How does a protein grip a surface that is both greasy and charged? This site on a bacterial DUF1905 domain-containing protein mixes aromatic rings with arginine, lysine and aspartate. A binder has to cover the rings without stranding the polar groups beside them.

The target sequence: MFEADLVRWPGESAWVFAPVPAEHAPERAGAFGRVPVTATVDGTRWATSVWRDKEAGWLLAVPKRIRAGKDHGDVVRVEVEVDPSRLGT

The starting binder, a nanobody: QVQLQESGGGLVQAGGSLRLSCAASGGVGDIIVLAWFRQAPGKAREFAAGIFVFSGSTDYEDSVKGRFTISRDNAKNTMYLQMNSLKPEDTAVYYCAALVVPEDGTPPKDPLSDYWGKGTQVTVSS

Predicted starting complex, target first:
Amino acid sequence: MFEADLVRWPGESAWVFAPVPAEHAPERAGAFGRVPVTATVDGTRWATSVWRDKEAGWLLAVPKRIRAGKDHGDVVRVEVEVDPSRLGT
Amino acid sequence: QVQLQESGGGLVQAGGSLRLSCAASGGVGDIIVLAWFRQAPGKAREFAAGIFVFSGSTDYEDSVKGRFTISRDNAKNTMYLQMNSLKPEDTAVYYCAALVVPEDGTPPKDPLSDYWGKGTQVTVSS
Repeated sequence: MFEADLVRWPGESAWVFAPVPAEHAPERAGAFGRVPVTATVDGTRWATSVWRDKEAGWLLAVPKRIRAGKDHGDVVRVEVEVDPSRLGT
Repeated sequence: QVQLQESGGGLVQAGGSLRLSCAASGGVGDIIVLAWFRQAPGKAREFAAGIFVFSGSTDYEDSVKGRFTISRDNAKNTMYLQMNSLKPEDTAVYYCAALVVPEDGTPPKDPLSDYWGKGTQVTVSS
């Protein structure tokens, strides 16, 4: 579990991300740095992926329903668990 | 719901070039990554190239670096794969793939990928 400051990416994107610190990120990256995970944000659990951007590091996109009104600059509590059932295929 | 349609596959001589296209429609605003995967006969589907929609950052599988270039026309919701210096080992079905995160948080139905195209065959003759 870790805390993250939500970041809205500039431009046309509606995406809000939780940066994932390296100590809480997967040890290996899948294709294009994608690693399937089960994420929990403020107690809400769902299946998604984390992505390793070469410049920005590991990112978790947090959909509007999950962040429940939180936005850029707000703090969330995050858990990330690699989903091994989606890695080996 | 996102729909993906590949085009541009075909038969080409070794050393030749092809350009693949992937047109996205439906809930395209939810797409976070567009990618090309490929599956050679008797092998698992593997990543070839991908692009983050928001940043434009790209990544490539090592065997295609320097030969393949992924790009995107955001205005047309179309991704391209320029494949140069093609080799017989590039022979595969190439799939367009989209990873989406819907604003309502609806979980994906496929644990490996959110959406796939039907695939387009690329055959490189020696």

Numbering runs sequentially along each chain, rather than by an antibody scheme. Each candidate is compared with the parent, the best design so far. All structures and outcomes here are computed predictions at the interface, not measurements.

Problem: Ser55 in the binder's CDR2 loop touches target Trp9 and hydrogen-bonds to target Asp53. Is S55T predicted to outperform the parent?

Solution: No, the two are on par, and Ser55 stays. Threonine keeps both interactions, and its extra methyl seems to add little.

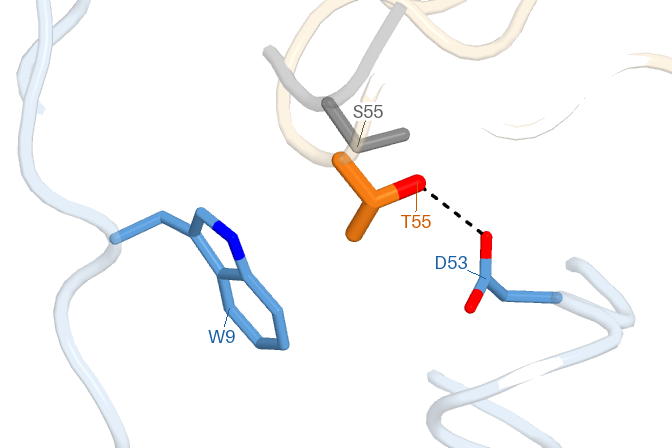
S55T beside target Trp9 and Asp53, with the old side chain gray, the new one orange and target residues blue. Here and below, any dashes link polar atoms that lie close in one sampled model; the description keeps to bonds found in a majority of the models.

Problem: Glu103 in CDR3 hydrogen-bonds to the backbone of target Lys64, partly through its own backbone. How does E103D fare?

Solution: Predicted binding is essentially unchanged, so the parent stands. Aspartate loses the backbone-to-backbone bond but keeps the other. Shortening the acid appears to matter little.

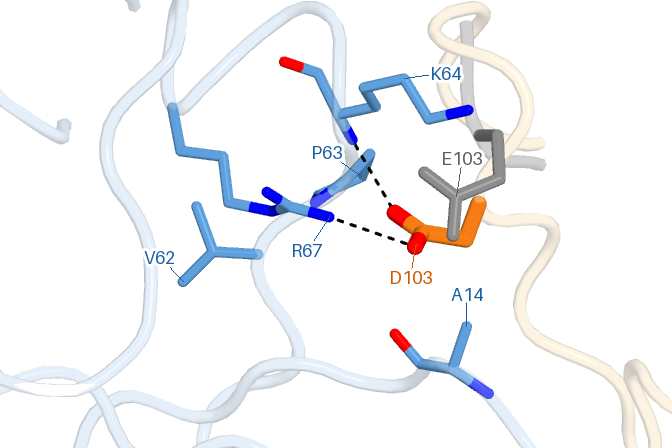
E103D near target Pro63, Lys64 and Arg67.

Problem: Leu99 in CDR3 rests against target Arg34 and Trp51. Does L99F deserve priority?

Solution: Yes, predicted binding rises, and this becomes the parent. Phenylalanine touches the same two residues, but its flat ring probably suits an indole and a guanidinium group better. Binder Phe54 also gains contact with target Trp15.

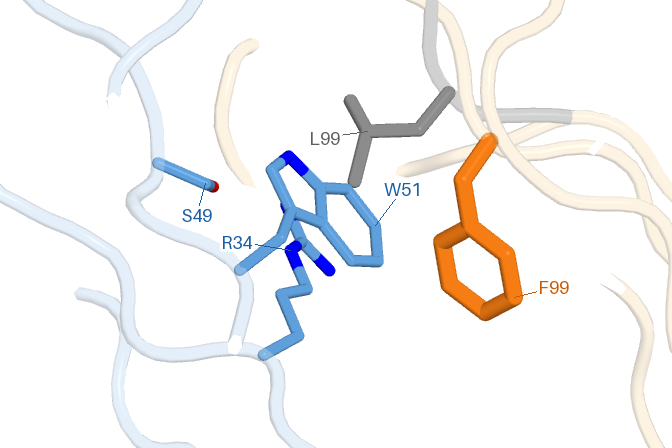
L99F with target Arg34, Ser49 and Trp51.

Problem: Asp59 in CDR2 lies against target Phe32, and the backbone of Gly105 in CDR3 hydrogen-bonds to target Arg65. Briefly, what does D59Q/G105D do?

Solution: It impairs predicted binding and is dropped. Gln59 adds a bond to the backbone of target Gly33, but Asp105 merely touches Arg65, and binder Phe54 loses a backbone bond to target Trp9. Either substitution could be responsible.

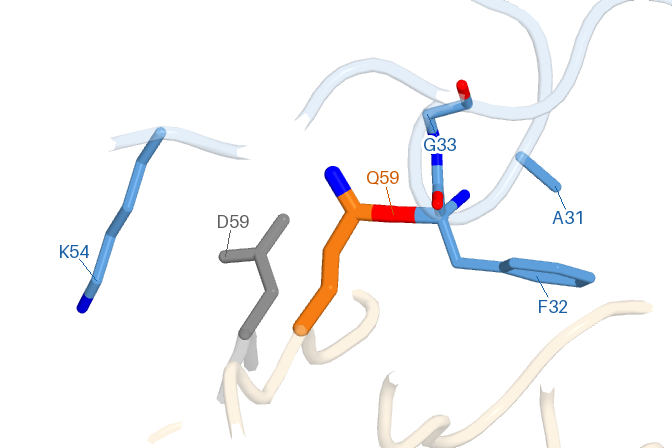
D59Q beside target Ala31, Phe32, Gly33 and Lys54.

Problem: Binder Glu103 pairs its backbone with that of target Lys64. Is predicted binding up, down or flat after E103Q?

Solution: Up, and Gln103 joins Phe99 in the parent. The backbone pairing survives, and the side chain now lies against target Trp15. A neutral amide probably pays less than a carboxylate to shed water beside that ring.

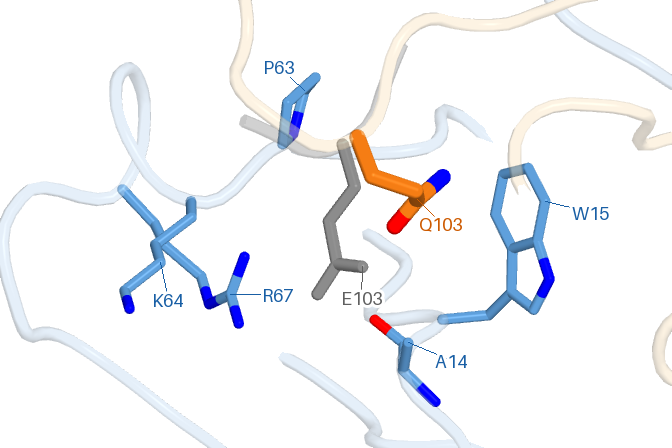
E103Q with target Ala14, Trp15, Pro63 and Lys64.

Problem: Pro108 in CDR3 only grazes target Ala47. What does P108T mean for target engagement?

Solution: Probably no change, and it is not kept. Threonine just brushes target Ala47 and Arg86, suggesting a peripheral position. The bond from binder Gly105 to target Arg65 disappears at no evident cost.

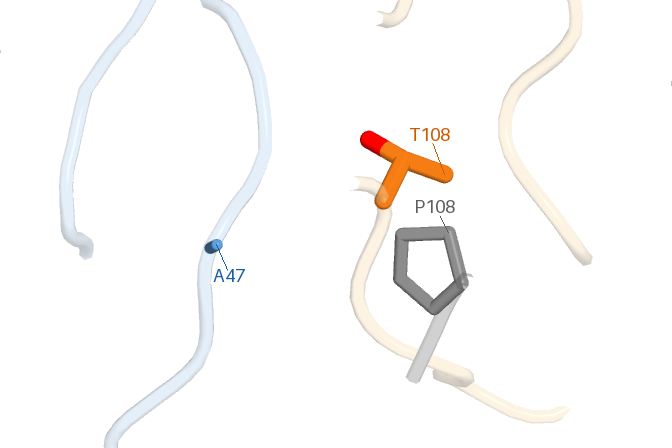
P108T near target Ala47.

Problem: Phe54 in CDR2 nestles among target Trp9, Trp15, Phe17 and Leu59, with a backbone bond to Trp9. Is F54M expected to beat the parent?

Solution: No, it is predicted to bind less well, so Phe54 stays. Methionine keeps the bond and the aromatic neighbours but loses Leu59. A slim, flexible chain likely fills this hollow less completely than a ring.

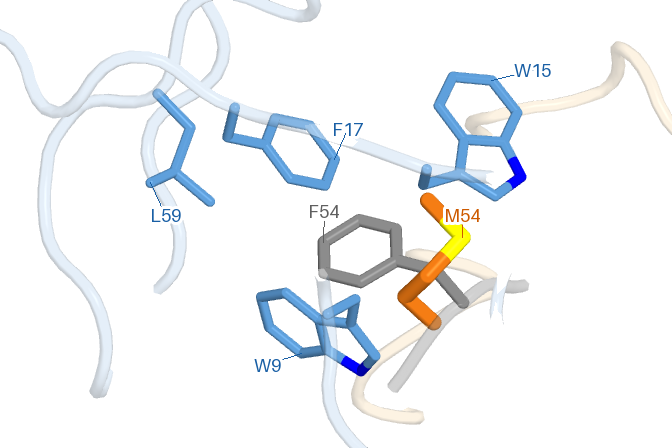
F54M among target Trp9, Trp15, Phe17 and Leu59.

Problem: Binder Gln103 touches target Trp15 and pairs with the backbone of target Lys64. How would you characterise Q103R?

Solution: Predicted binding is impaired, and the candidate is set aside. Arginine keeps both interactions and adds target Ala14, so its own contacts do not explain the loss. Positive charge may be unwelcome near target Lys64 and Arg67.

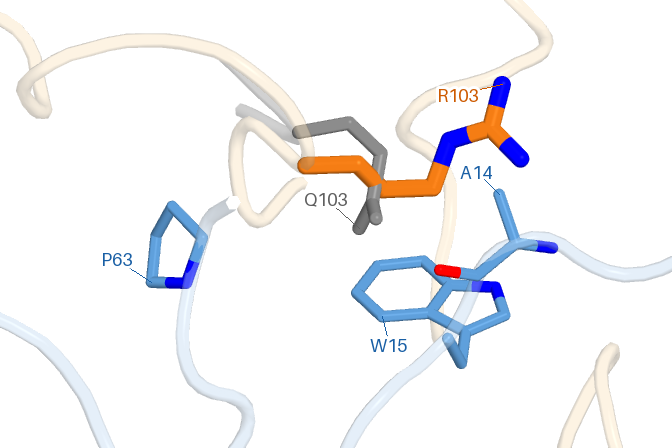
Q103R beside target Ala14, Trp15 and Pro63.

Problem: Phe52 in CDR2 contacts target Phe32, Trp51, Arg52 and Asp53, while Pro111 in CDR3 leans on target Arg86. Should F52Y/P111A be prioritized?

Solution: No, predicted binding falls, and neither is kept. Tyr52 retains its neighbours and adds hydrogen bonds to the backbone of target Phe32 and Arg52, while Ala111 loses Arg86. Burying a hydroxyl or loosening the loop could be costly, but the pair cannot tell us which.

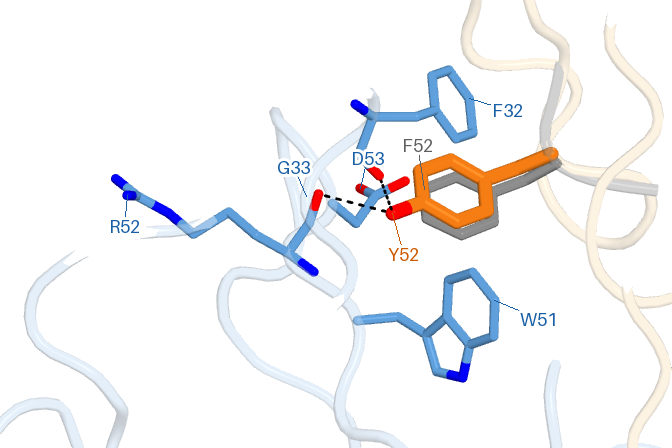
F52Y with target Phe32, Trp51, Arg52 and Asp53.

Problem: The parent's Gln103 meets target Trp15 and Lys64. In brief, what is the effect of Q103V?

Solution: It weakens predicted binding, so glutamine remains. Valine touches target Ala14 and Trp15 and keeps the backbone pairing. Simply reaching Trp15 is apparently not enough, and glutamine's length and uncharged polar tip may both matter.

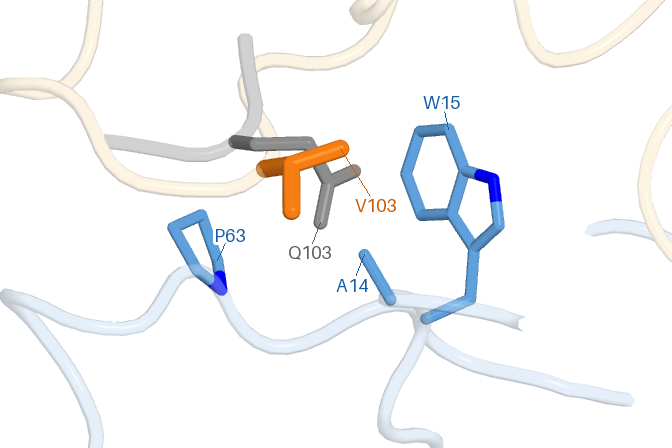
Q103V beside target Ala14, Trp15 and Pro63.

Problem: Pro107 in CDR3 makes only glancing contact with target Arg65. Does P107K move predicted binding up, down or nowhere?

Solution: It stays flat, and the parent is retained. Lysine finds no lasting partner on the target, so its charge probably sits in solvent.

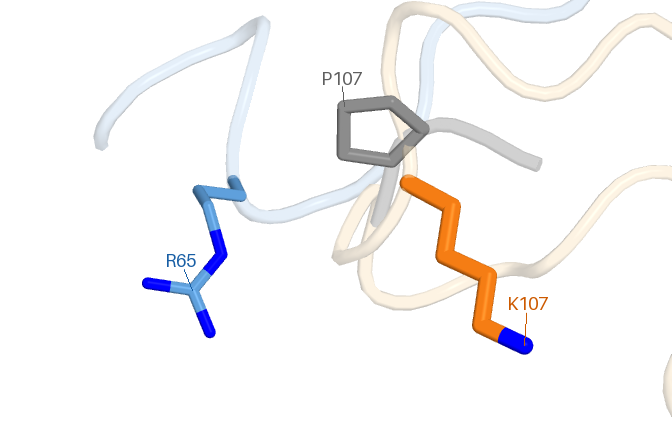
P107K near target Arg65.

Problem: Binder Gln103 contacts target Trp15 and Lys64, and binder Gly105 bonds through its backbone to target Arg65. What should we expect from Q103E/G105A?

Solution: Much weaker predicted engagement, and the pair is discarded. Glu103 shifts its backbone pairing to Arg65, which Ala105 hardly touches. Binder residues 32, 54 and 103 all lose Trp15. The loop seems to shift, though the cost cannot be divided between the substitutions.

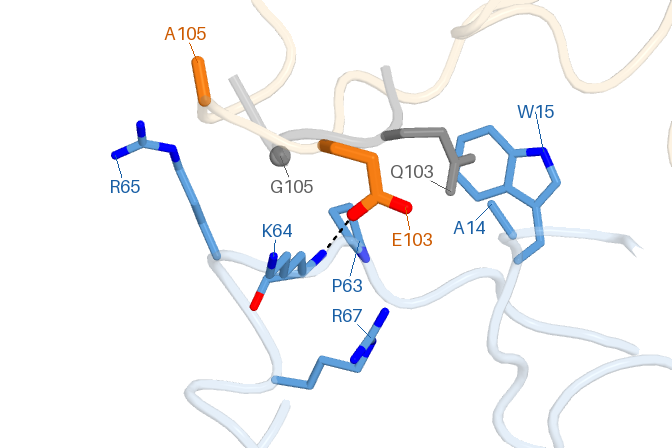
Q103E/G105A with target Trp15, Pro63, Lys64 and Arg65.

Problem: Val101 in CDR3 sits against target Trp15. Is V101Y predicted to bind better than the parent?

Solution: No, it falls far behind, and Val101 stays. Tyrosine reaches target Thr48 and Ala61 and hydrogen-bonds to Thr48, but binder Gln103 loses its backbone pairing with target Lys64. The bulky ring probably pushes the loop out of place.

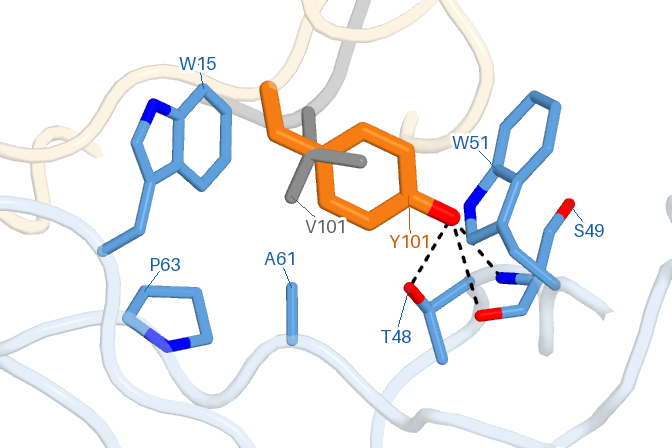
V101Y among target Trp15, Thr48, Ala61 and Pro63.

Problem: Asp30 in CDR1 barely reaches target Trp15. What is the outcome of D30S?

Solution: Predicted binding is impaired, so Asp30 is kept. Serine is just as peripheral, and the contacts offer no explanation. Aspartate may help shape its own loop.

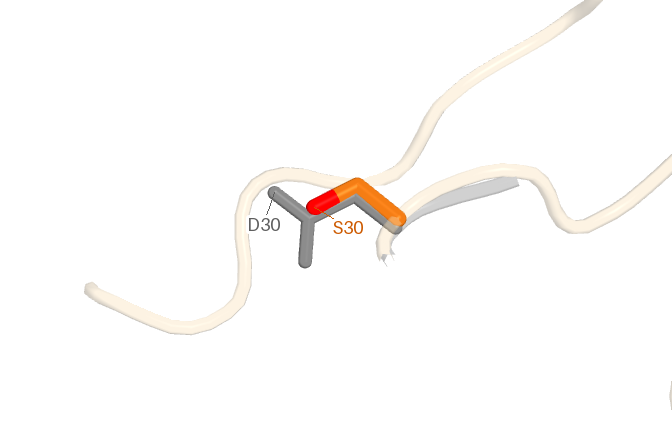
D30S, with no target residue close enough to be drawn.

Problem: Binder Phe52 covers target Phe32, Trp51, Arg52 and Asp53, and binder Phe99 covers target Arg34 and Trp51. Is F52N/F99E worth prioritizing?

Solution: No, predicted binding drops sharply, and both rings stay. Asn52 only skims Trp51 and Asp53. Glu99 forms a salt bridge with Arg34, but binder Asp114 loses its own. Removing two rings around Trp51 is the likely cost, in unknown shares.

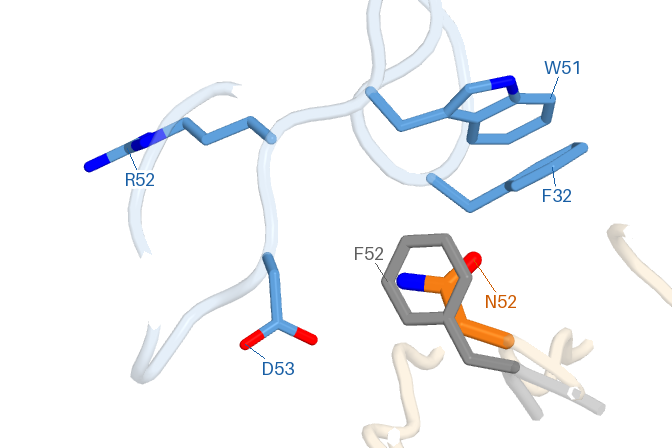
F52N with target Phe32, Trp51, Arg52 and Asp53.

Problem: Val33 in CDR1 touches target Phe32 and Trp51, and Leu112 in CDR3 touches target Thr89. Briefly, what comes of V33A/L112E?

Solution: Predicted binding improves, and both enter the parent. Ala33 keeps only Phe32. Glu112 forms salt bridges with target Arg34 and Arg86 and hydrogen-bonds to target Thr48 and Ser49. That network is a plausible source of the gain, but neither substitution is tested alone.

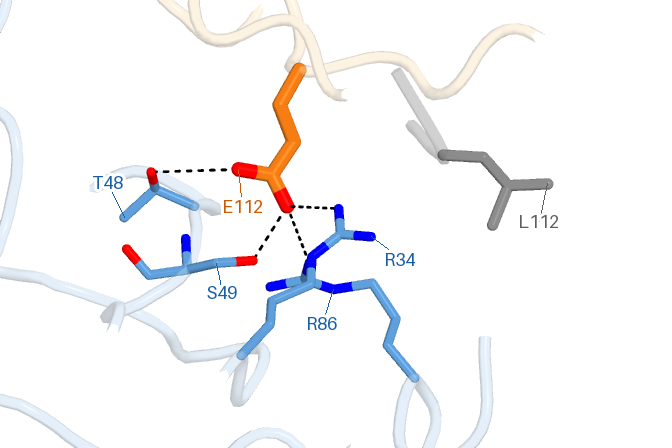
L112E with target Arg34, Thr48, Ser49 and Arg86, the old binder laid onto the new pose.

Problem: In this parent, Gln103 touches target Ala14 and Trp15 and hydrogen-bonds to the backbones of target Trp15 and Lys64. Up, down or flat: predicted binding after Q103E?

Solution: Down, so Gln103 stays. Glutamate keeps only the pairing with Lys64. Unlike an amide, a carboxylate cannot donate a hydrogen bond, which may explain why it lets go of Trp15.

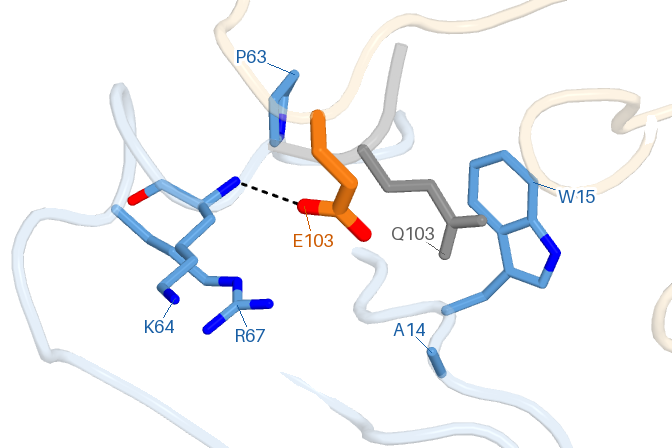
Q103E with target Ala14, Trp15, Pro63 and Lys64.

The best design overall is V33A/L99F/E103Q/L112E. It is predicted to bind far better than the starting nanobody, with moderate confidence in the modelled interface.

Its sequence: QVQLQESGGGLVQAGGSLRLSCAASGGVGDIIALAWFRQAPGKAREFAAGIFVFSGSTDYEDSVKGRFTISRDNAKNTMYLQMNSLKPEDTAVYYCAAFVVPQDGTPPKDPESDYWGKGTQVTVSS

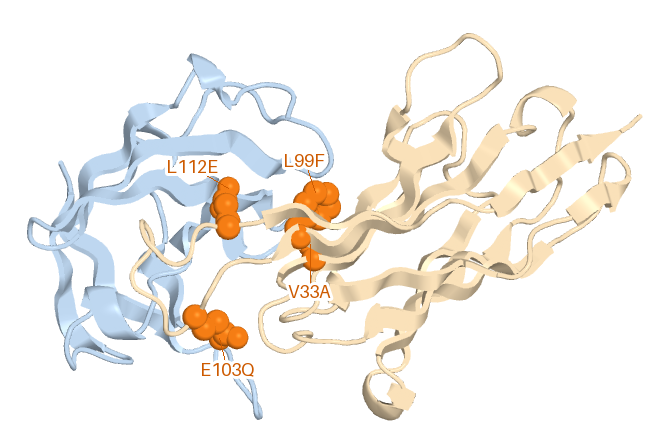
The final complex, with the target pale blue, the binder pale orange and the side chains that differ from the start as orange spheres.

So what does this target want? The predictions favor rings against its rings: binder Phe54 among target Trp9, Trp15 and Phe17, with binder Phe52 and Phe99 on target Trp51. Beside target Trp15, they favor a compact valine at binder position 101 and a neutral glutamine at 103, whose backbone pairs with target Lys64. Acids suit the patch around target Arg34 and Arg86, where binder Glu112, tested only together with Ala33, joins Asp114.

Binder positions 55, 107 and 108 tolerate the substitutions tried, while Asp30 is worth keeping despite its scant contact. The predictions argue against bulk at 101, charge or valine at 103, and giving up the aromatic side chains. Both candidates that replace Gly105 also fall behind, though each carries a second substitution. A new hydrogen bond or salt bridge is no guarantee of a predicted gain when existing contacts are lost along the way.